# Mutating a minibinder against a DUF4352 protein

The target is a DUF4352 domain-containing protein from Thermomonosporaceae.

Target sequence: MRPHAAAQVAAALCAALALGGATGCSDGPRPDRAAATTYDLPPRPVREGESPLHGRRARSADLEVTALGFRDGIREILGTHASMTPKGRYVRVRILAENRGRDIQIFDTWRQLLVTADGRAHSPDVNAIMVKRQPERLPIGAGVRVELDLWYDVPGQARVTGLRIVGSPPVGAVSDPPPADIPLP

Starting binder sequence: MSEFEKELYKFLDELEEDEEIKSPEEVLKKIEEFLKKKGKKLVKEKRQIILSNGFITPLNIKD

Computed backbone of the complex, before any changes:
């Protein structure tokens, strides 16, 4: 069963956020300072057991990714009904993905690769992403920032060296943009 | 980090561990209730956090 609930979650939030299109006429008297009090929250602090990554970042096309936290050697994850164990070991990377462009960008989880010292690149682990209900394809609006987890199942002897990110191709592009690497511990 | 930010992030950690939450709408309501008690409200669209259990919360907040 695919997590159609993730699309339903986004739809529910969009329905709560899909305020009617009557935003045009702003000719009501308003206090000038109402919009100036928006909080600009920092990223969530690293979780217990996570190594901070000190704001390391990279950019591919209009996608900017900041690596926030890193946890290696996770032996199992808990799902609703049972735990999952990796073939090797789980690696989790907490990221902040930001759309620096002017158009909606699709963040494609499956294209964000974990690089190991032997030169191999690993796709996220399907089971971990599904159990932890992380997004697979996430539309990110212009200027929007999203924090999320990426999960990998890495062979036990492979040493993680980086995260390779790929943004959406620009409109009309004939090929994907070049990837960019964020060094990991 | 401010005391509000510490309390908010602790509250989000608690939501991630709450097995009685059945839906994303329930998460949103709990966050809105928490913020209302602090004199704050959610404003969509500038910042989102996807929790460890997969629930999405917008975190663009204003007084």
């Amino acid at each position: 069963m695919r997590p159609h609930a993730a699309a339903q979650v986004a739809a529910a939030l969009c329905a709560a956020l899909a305020l009617g299109g009557a935003t045009g006429c702003s000719d009501g008297p308003r206090p000038d300072r109402a919009a100036a009090t928006t909080y600009d929250l920092p990223p969530r602090p690293v979780r217990e057991g996570e190594s901070p990554l000190h704001g390391r970042r990279a950019r591919s096309a209009d996608l900017e990714v900041t690596a926030l936290g890193f946890r290696d050697g996770i032996r199992e994850i808990l799902g609703t009904h049972a735990s999952m164990t990796p073939k090797g070991r789980y690696v989790r990377v907490r990221i902040l993905a930001e759309n620096r462009g002017r158009d909606i960008q699709i963040f494609d989880t499956w294209r964000q690769l974990l690089v190991t010292a032997d030169g191999r690149a690993h796709s996220p682990d399907v089971n971990a992403i599904m159990v932890k209900r992380q997004p697979e394809r996430l539309p990110i609006g212009a200027g929007v920032r999203v924090e999320l987890d990426l999960w990998y199942d890495v062979p036990g002897q492979a040493r993680v060296t980086g995260l390779r990110i790929v943004g959406s191709p620009p409109v009309g592009a004939v090929s994907d943009p070049p990837p960019a690497d964020i060094p990991l511990p | 980090m401010s005391e509000f930010e510490k309390e908010l992030y602790k509250f989000l950690d608690e939501l991630e561990e709450d097995e009685e939450i059945k839906s994303p709408e329930e998460v949103l309501k709990k966050i809105e209730e928490f913020l209302k008690k602090k004199g704050k409200k959610l404003v969509k669209e500038k910042r989102q956090i996807i929790l460890s259990n997969g629930f999405i919360t917008p975190l663009n907040i204003k007084d």

Every structure and change in binding described here is computed rather than measured.

## 1. K44P

Binder K44 lies in a loop and rests against target L17. With proline in its place, predicted affinity is essentially unchanged, and the starting design remains the running best. The proline only grazes target G20 and A22, so the original contact seems dispensable.

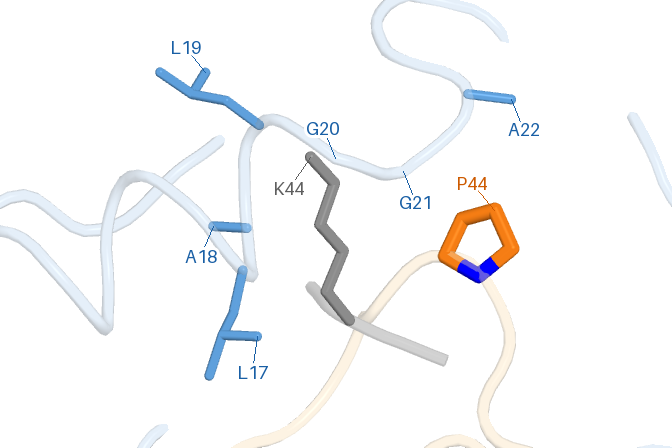
K44P, with the old side chain in gray, the new one in orange and target residues L17 to A22 in blue. Only one of the repeated predictions is pictured each time, with dashes for its possible hydrogen bonds; a bond that most other predictions lack is treated as absent in the text.

## 2. K46E+D63E

Both mutations fall in binder loops: K46 pairs its backbone with target R145, while D63 touches target T37 and hydrogen-bonds to target Y39. The modelled interface holds steady, and neither mutation is kept. Binder E46 preserves the backbone bond, which needs no particular side chain, while E63 makes only glancing contact.

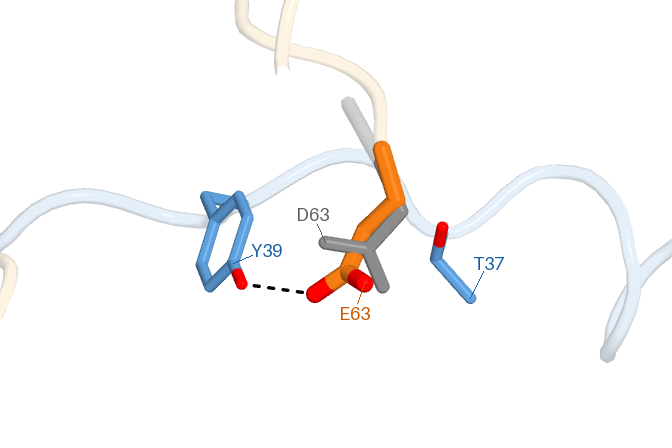
D63E beside target T37 and Y39.

## 3. Y9L+R47Y

Y9, in the binder's first helix, hydrogen-bonds to the backbone of target P42 and lies along target P43, R44 and P45. Binder strand residue R47 bonds to the backbone of target L41 and P42 and forms a salt bridge with target E147, close to the like-charged target R145.

The pair is predicted to diminish binding and is dropped. The candidate cannot be placed reliably on the target, and neither mutation can be blamed alone.

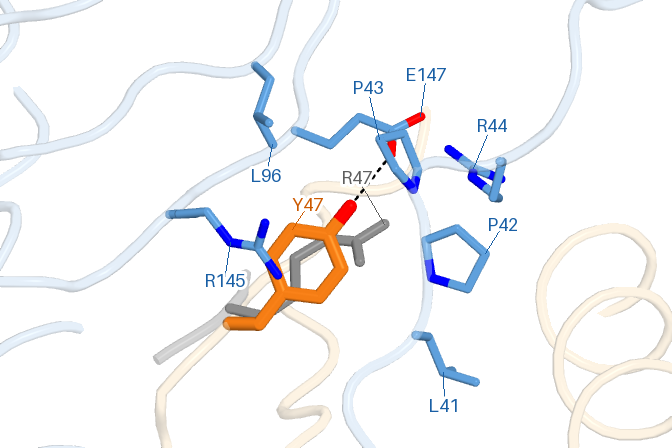
R47Y among target L41, P42, R145 and E147.

## 4. R47W

Tryptophan replaces binder R47, with its hydrogen bonds and its salt bridge to target E147. Predicted affinity stays about level, so arginine remains. The indole lies against target L41, P42 and R145, and this particular fit may offset the lost polar contacts.

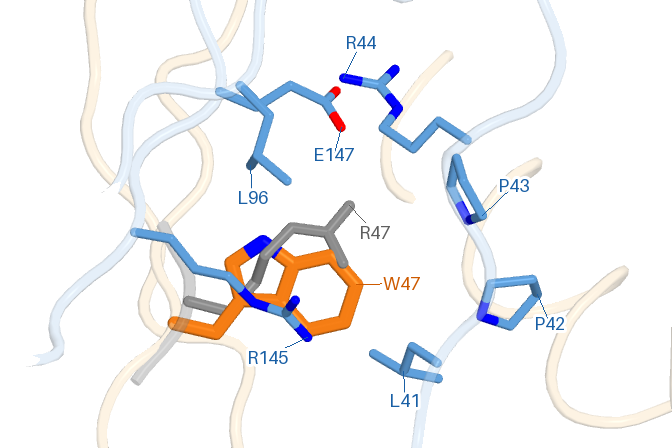
R47W with target L41, P42, R145 and E147.

## 5. Y9E

Glutamate replaces the binder tyrosine that lies along target P42 to P45. The modelled interface deteriorates, and the candidate is set aside. No dependable binding geometry emerges, but a flexible, charged side chain is plausibly a poor substitute for a ring against this proline-rich loop.

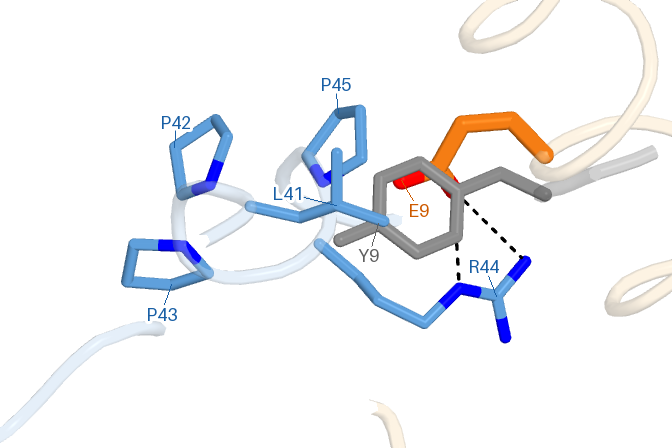
Y9E beside target residues L41 to P45.

## 6. Y9W

The same binder tyrosine, hydrogen-bonded to target P42, becomes tryptophan. Predicted binding hardly changes, and tyrosine stays. The new ring covers target L41, R44 and P45 without that bond. Elsewhere, binder R47 gains packing against target L41, while binder K40 and D63 lose their hydrogen bonds to target Y39. An aromatic face appears to matter more here than the hydroxyl.

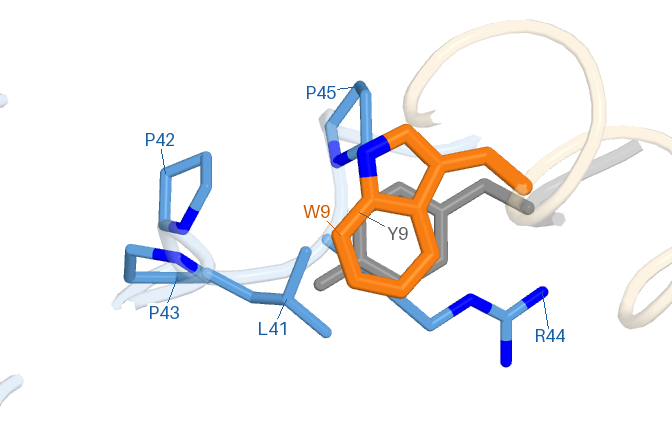
Y9W alongside target residues L41 to P45.

## 7. E5I

Binder E5, in the first helix, leans on target L41 and P42. Isoleucine leaves predicted affinity much as it was and is not adopted. It touches the same two residues, suggesting that the charge contributes little.

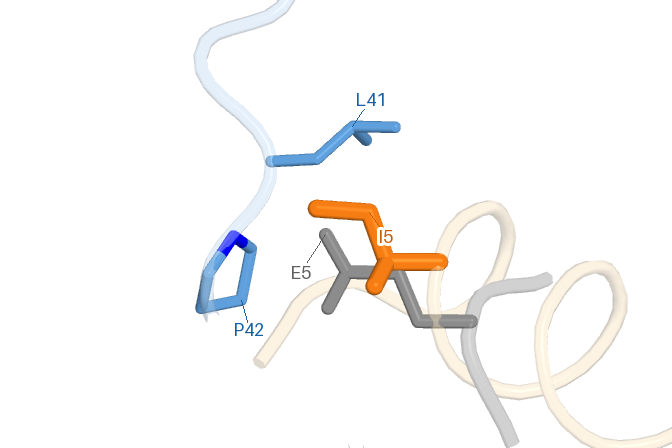
E5I next to target L41 and P42.

## 8. D13E+P24D

D13, in the binder's first helix, forms a salt bridge with target R44, and P24, in its second, contacts target V9. Together the mutations are predicted to stabilize the complex, and this candidate becomes the running best.

The binder shifts on the target, leaving E13 just brushing target R44 and D24 just brushing target A6. These sparser contacts do not explain the gain. The repositioning may contribute, but neither mutation can be credited separately.

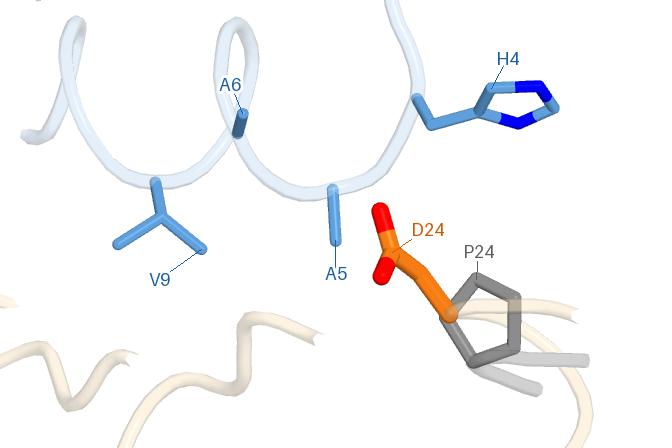
P24D near target H4, A5, A6 and V9.

## 9. I61V

In the binder's last strand, I61 pairs its backbone with target Y39 and packs against target Y39 and L41. Predicted affinity increases with valine, which is carried forward. The backbone bond and the contact with target L41 persist, while packing on target Y39 recedes in this model. Valine keeps the β-branching that suits a strand, and its smaller size may let the chains settle together more easily.

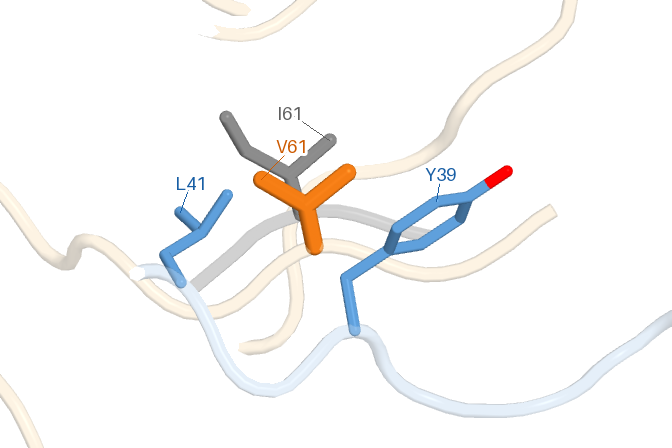
I61V with target Y39 and L41.

## 10. R47F

Binder R47 still bonds to the backbone of target L41 and P42 and pairs with target E147. Phenylalanine is predicted to destabilize the complex severely, so the running best stands. The model finds no trustworthy placement for this candidate. Since tryptophan is tolerated in the starting design, losing arginine's polar contacts is not a sufficient explanation.

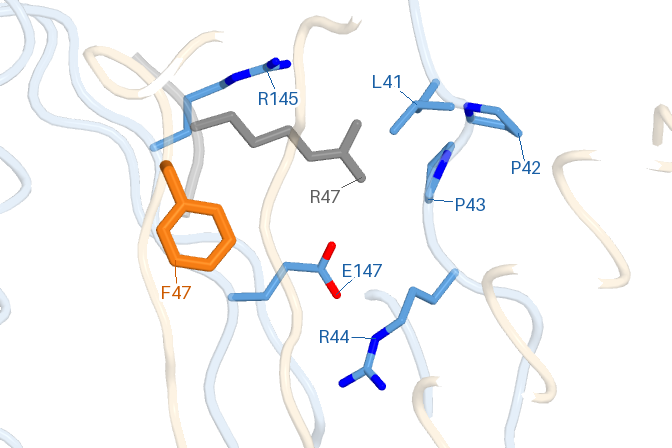
R47F, laid onto the earlier design's pose, with target L41, P42, R145 and E147.

## 11. Q48W

Binder strand residue Q48 makes backbone hydrogen bonds with target R145 and E147 and touches target L13. With tryptophan, the modelled interface improves greatly, giving a new running best.

The strand pairing survives, and the new residue packs against target V146. Neighbouring binder R47 gains packing on target L41 and loses its salt bridge to target E147. The broad indole probably buries nonpolar surface on the target strand and may shelter the backbone bonds from water.

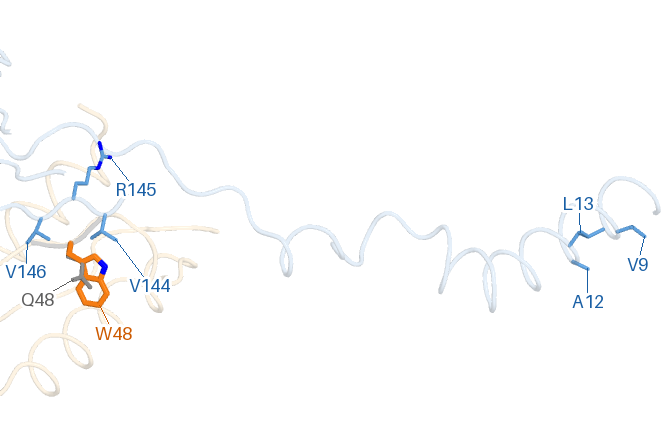
Q48W among target L13, V144, R145 and V146.

## 12. D63I

The binder's terminal D63 lies against target Y39 and hydrogen-bonds to it. Predicted affinity decreases with isoleucine, and aspartate is retained.

Isoleucine still touches target Y39 and adds a backbone bond to target T37, while binder F4 and E5 also reach that tyrosine. However, its hydrogen bonds from binder D63 and K40 disappear, as does the salt bridge from binder E16 to target R47. These losses may outweigh the gains.

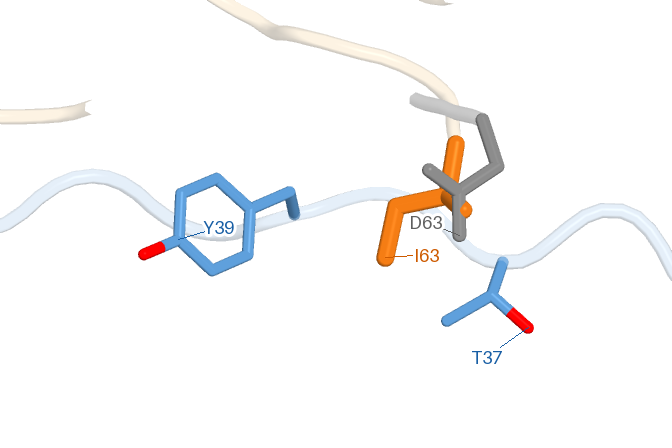
D63I, with the old binder laid onto the new pose, beside target T37 and Y39.

## 13. E5L+N53L

Binder helix residue E5 contacts target P42, and binder loop residue N53 skims target K132 and R133. The two leucines are predicted to diminish binding sharply and are discarded.

The binder moves, leaving L5 scarcely in reach of target L41, and L53 of target R133. Binder M1 loses target P42 and P45, and binder K46 loses target G143. Neither leucine appears to find a pocket, though their separate effects are unknown.

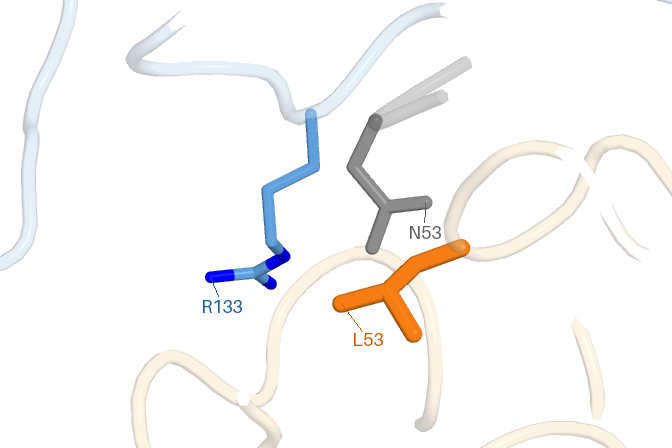
N53L, with the old binder laid onto the new pose, near target R133.

## 14. K46F

Binder K46 now hydrogen-bonds to the backbone of target A142, touches target G143 and V144, and pairs with target R145. Phenylalanine makes no appreciable difference to predicted binding and is not kept. It rests on target V144 and R145 with the backbone pairing intact, while binder K62 picks up target T38. As with glutamate, the main chain seems to be what counts.

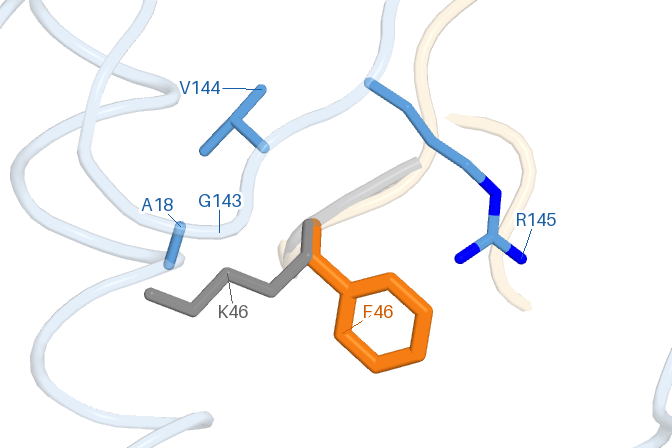
K46F, with the old binder laid onto the new pose, beside target G143, V144 and R145.

## 15. L51Q

Binder strand residue L51 hydrogen-bonds through its backbone to target Q134. The modelled interface deteriorates markedly with glutamine, so leucine stays.

The backbone bond remains, and binder R47 regains its salt bridge to target E147, but binder L8 and R47 both stop packing on target L41. Leucine may support the binder's own fold, so that a polar replacement disturbs contacts some distance away.

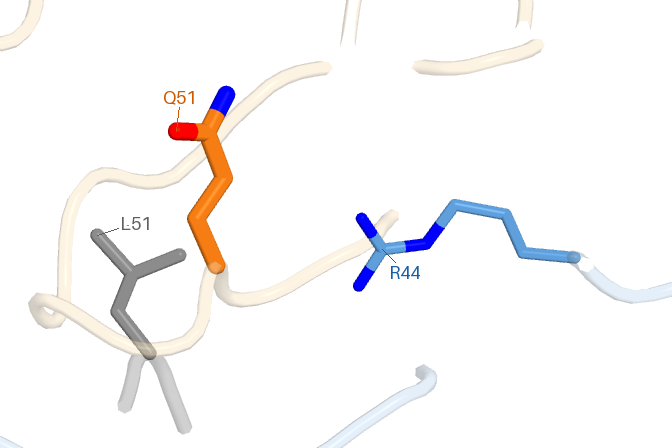
L51Q near target R44.

## 16. R47L

In the running best, binder R47 bonds to the backbone of target L41 and P42 and presses against target L41 and R145. Predicted affinity is about the same with leucine, and the running best is unchanged. Only the packing on target R145 remains. Relief of charge repulsion might balance the losses, but the contacts do not reveal why leucine and tryptophan are tolerated when phenylalanine, in a different background, is not.

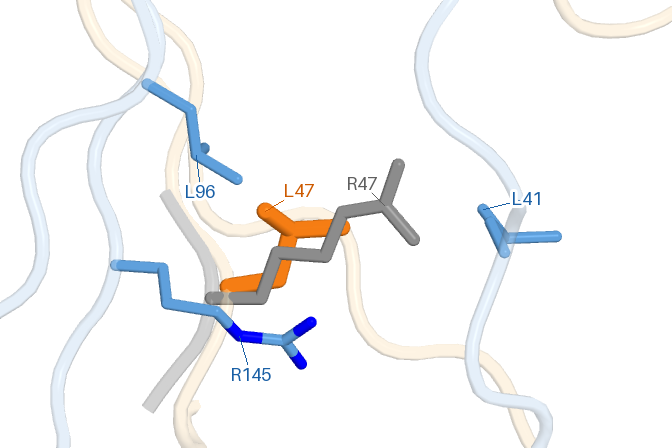
R47L, with the old binder laid onto the new pose, among target L41, L96 and R145.

## 17. W48I

Binder W48 covers target V146 while pairing with target R145 and E147. Isoleucine is predicted to destabilize the complex and is rejected. It keeps those contacts, yet binder K46 loses its packing on target G143, and binder R47 on target L41. Hydrophobicity alone seems insufficient, and the indole's breadth may help seat the neighbouring residues.

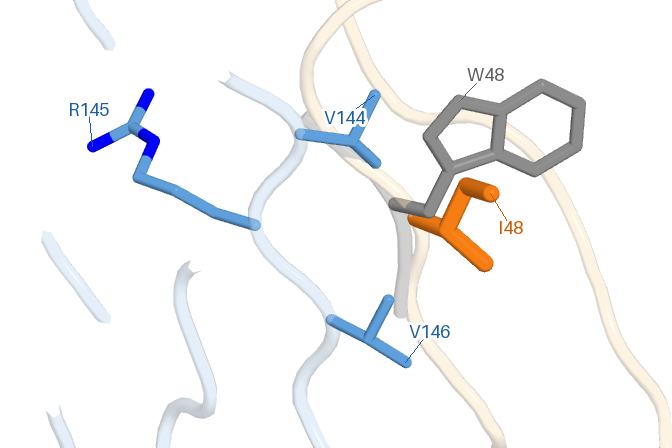
W48I against target V144, R145 and V146.

## The resulting design and what the target favors

The overall best is candidate 11, carrying D13E+P24D+Q48W+I61V. Its predicted binding is far better than that of the starting design, and its interface is modelled with confidence.

Final binder sequence: MSEFEKELYKFLEELEEDEEIKSDEEVLKKIEEFLKKKGKKLVKEKRWIILSNGFITPLNVKD

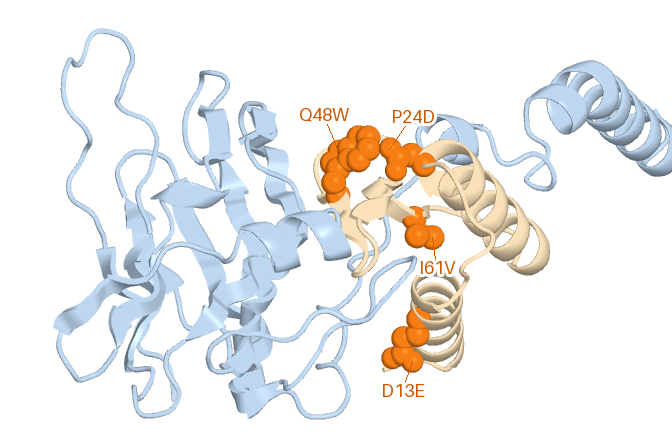
The final complex, with the target in pale blue, the binder in pale orange and the side chains that differ from the start as orange spheres.

The predictions favor a binder whose positions 46, 48 and 50 pair backbones with target R145 and E147, supported by backbone bonds from binder L51 and G54 to target Q134 and K132. Along this segment they favor a large aromatic, tryptophan, at 48 over target V146, and nonpolar leucine at 51. Binder position 46 is permissive, while 47 responds unevenly and is most safely left as arginine.

Against the target loop from Y39 to P45, the models prefer an aromatic ring at binder position 9, valine over isoleucine at 61, and an acidic residue at 63. Binder E13 and D24 are supported only as a pair. The predictions argue against glutamate at binder position 9, phenylalanine at 47, isoleucine at 48 or 63, glutamine at 51, and the combinations Y9L+R47Y and E5L+N53L.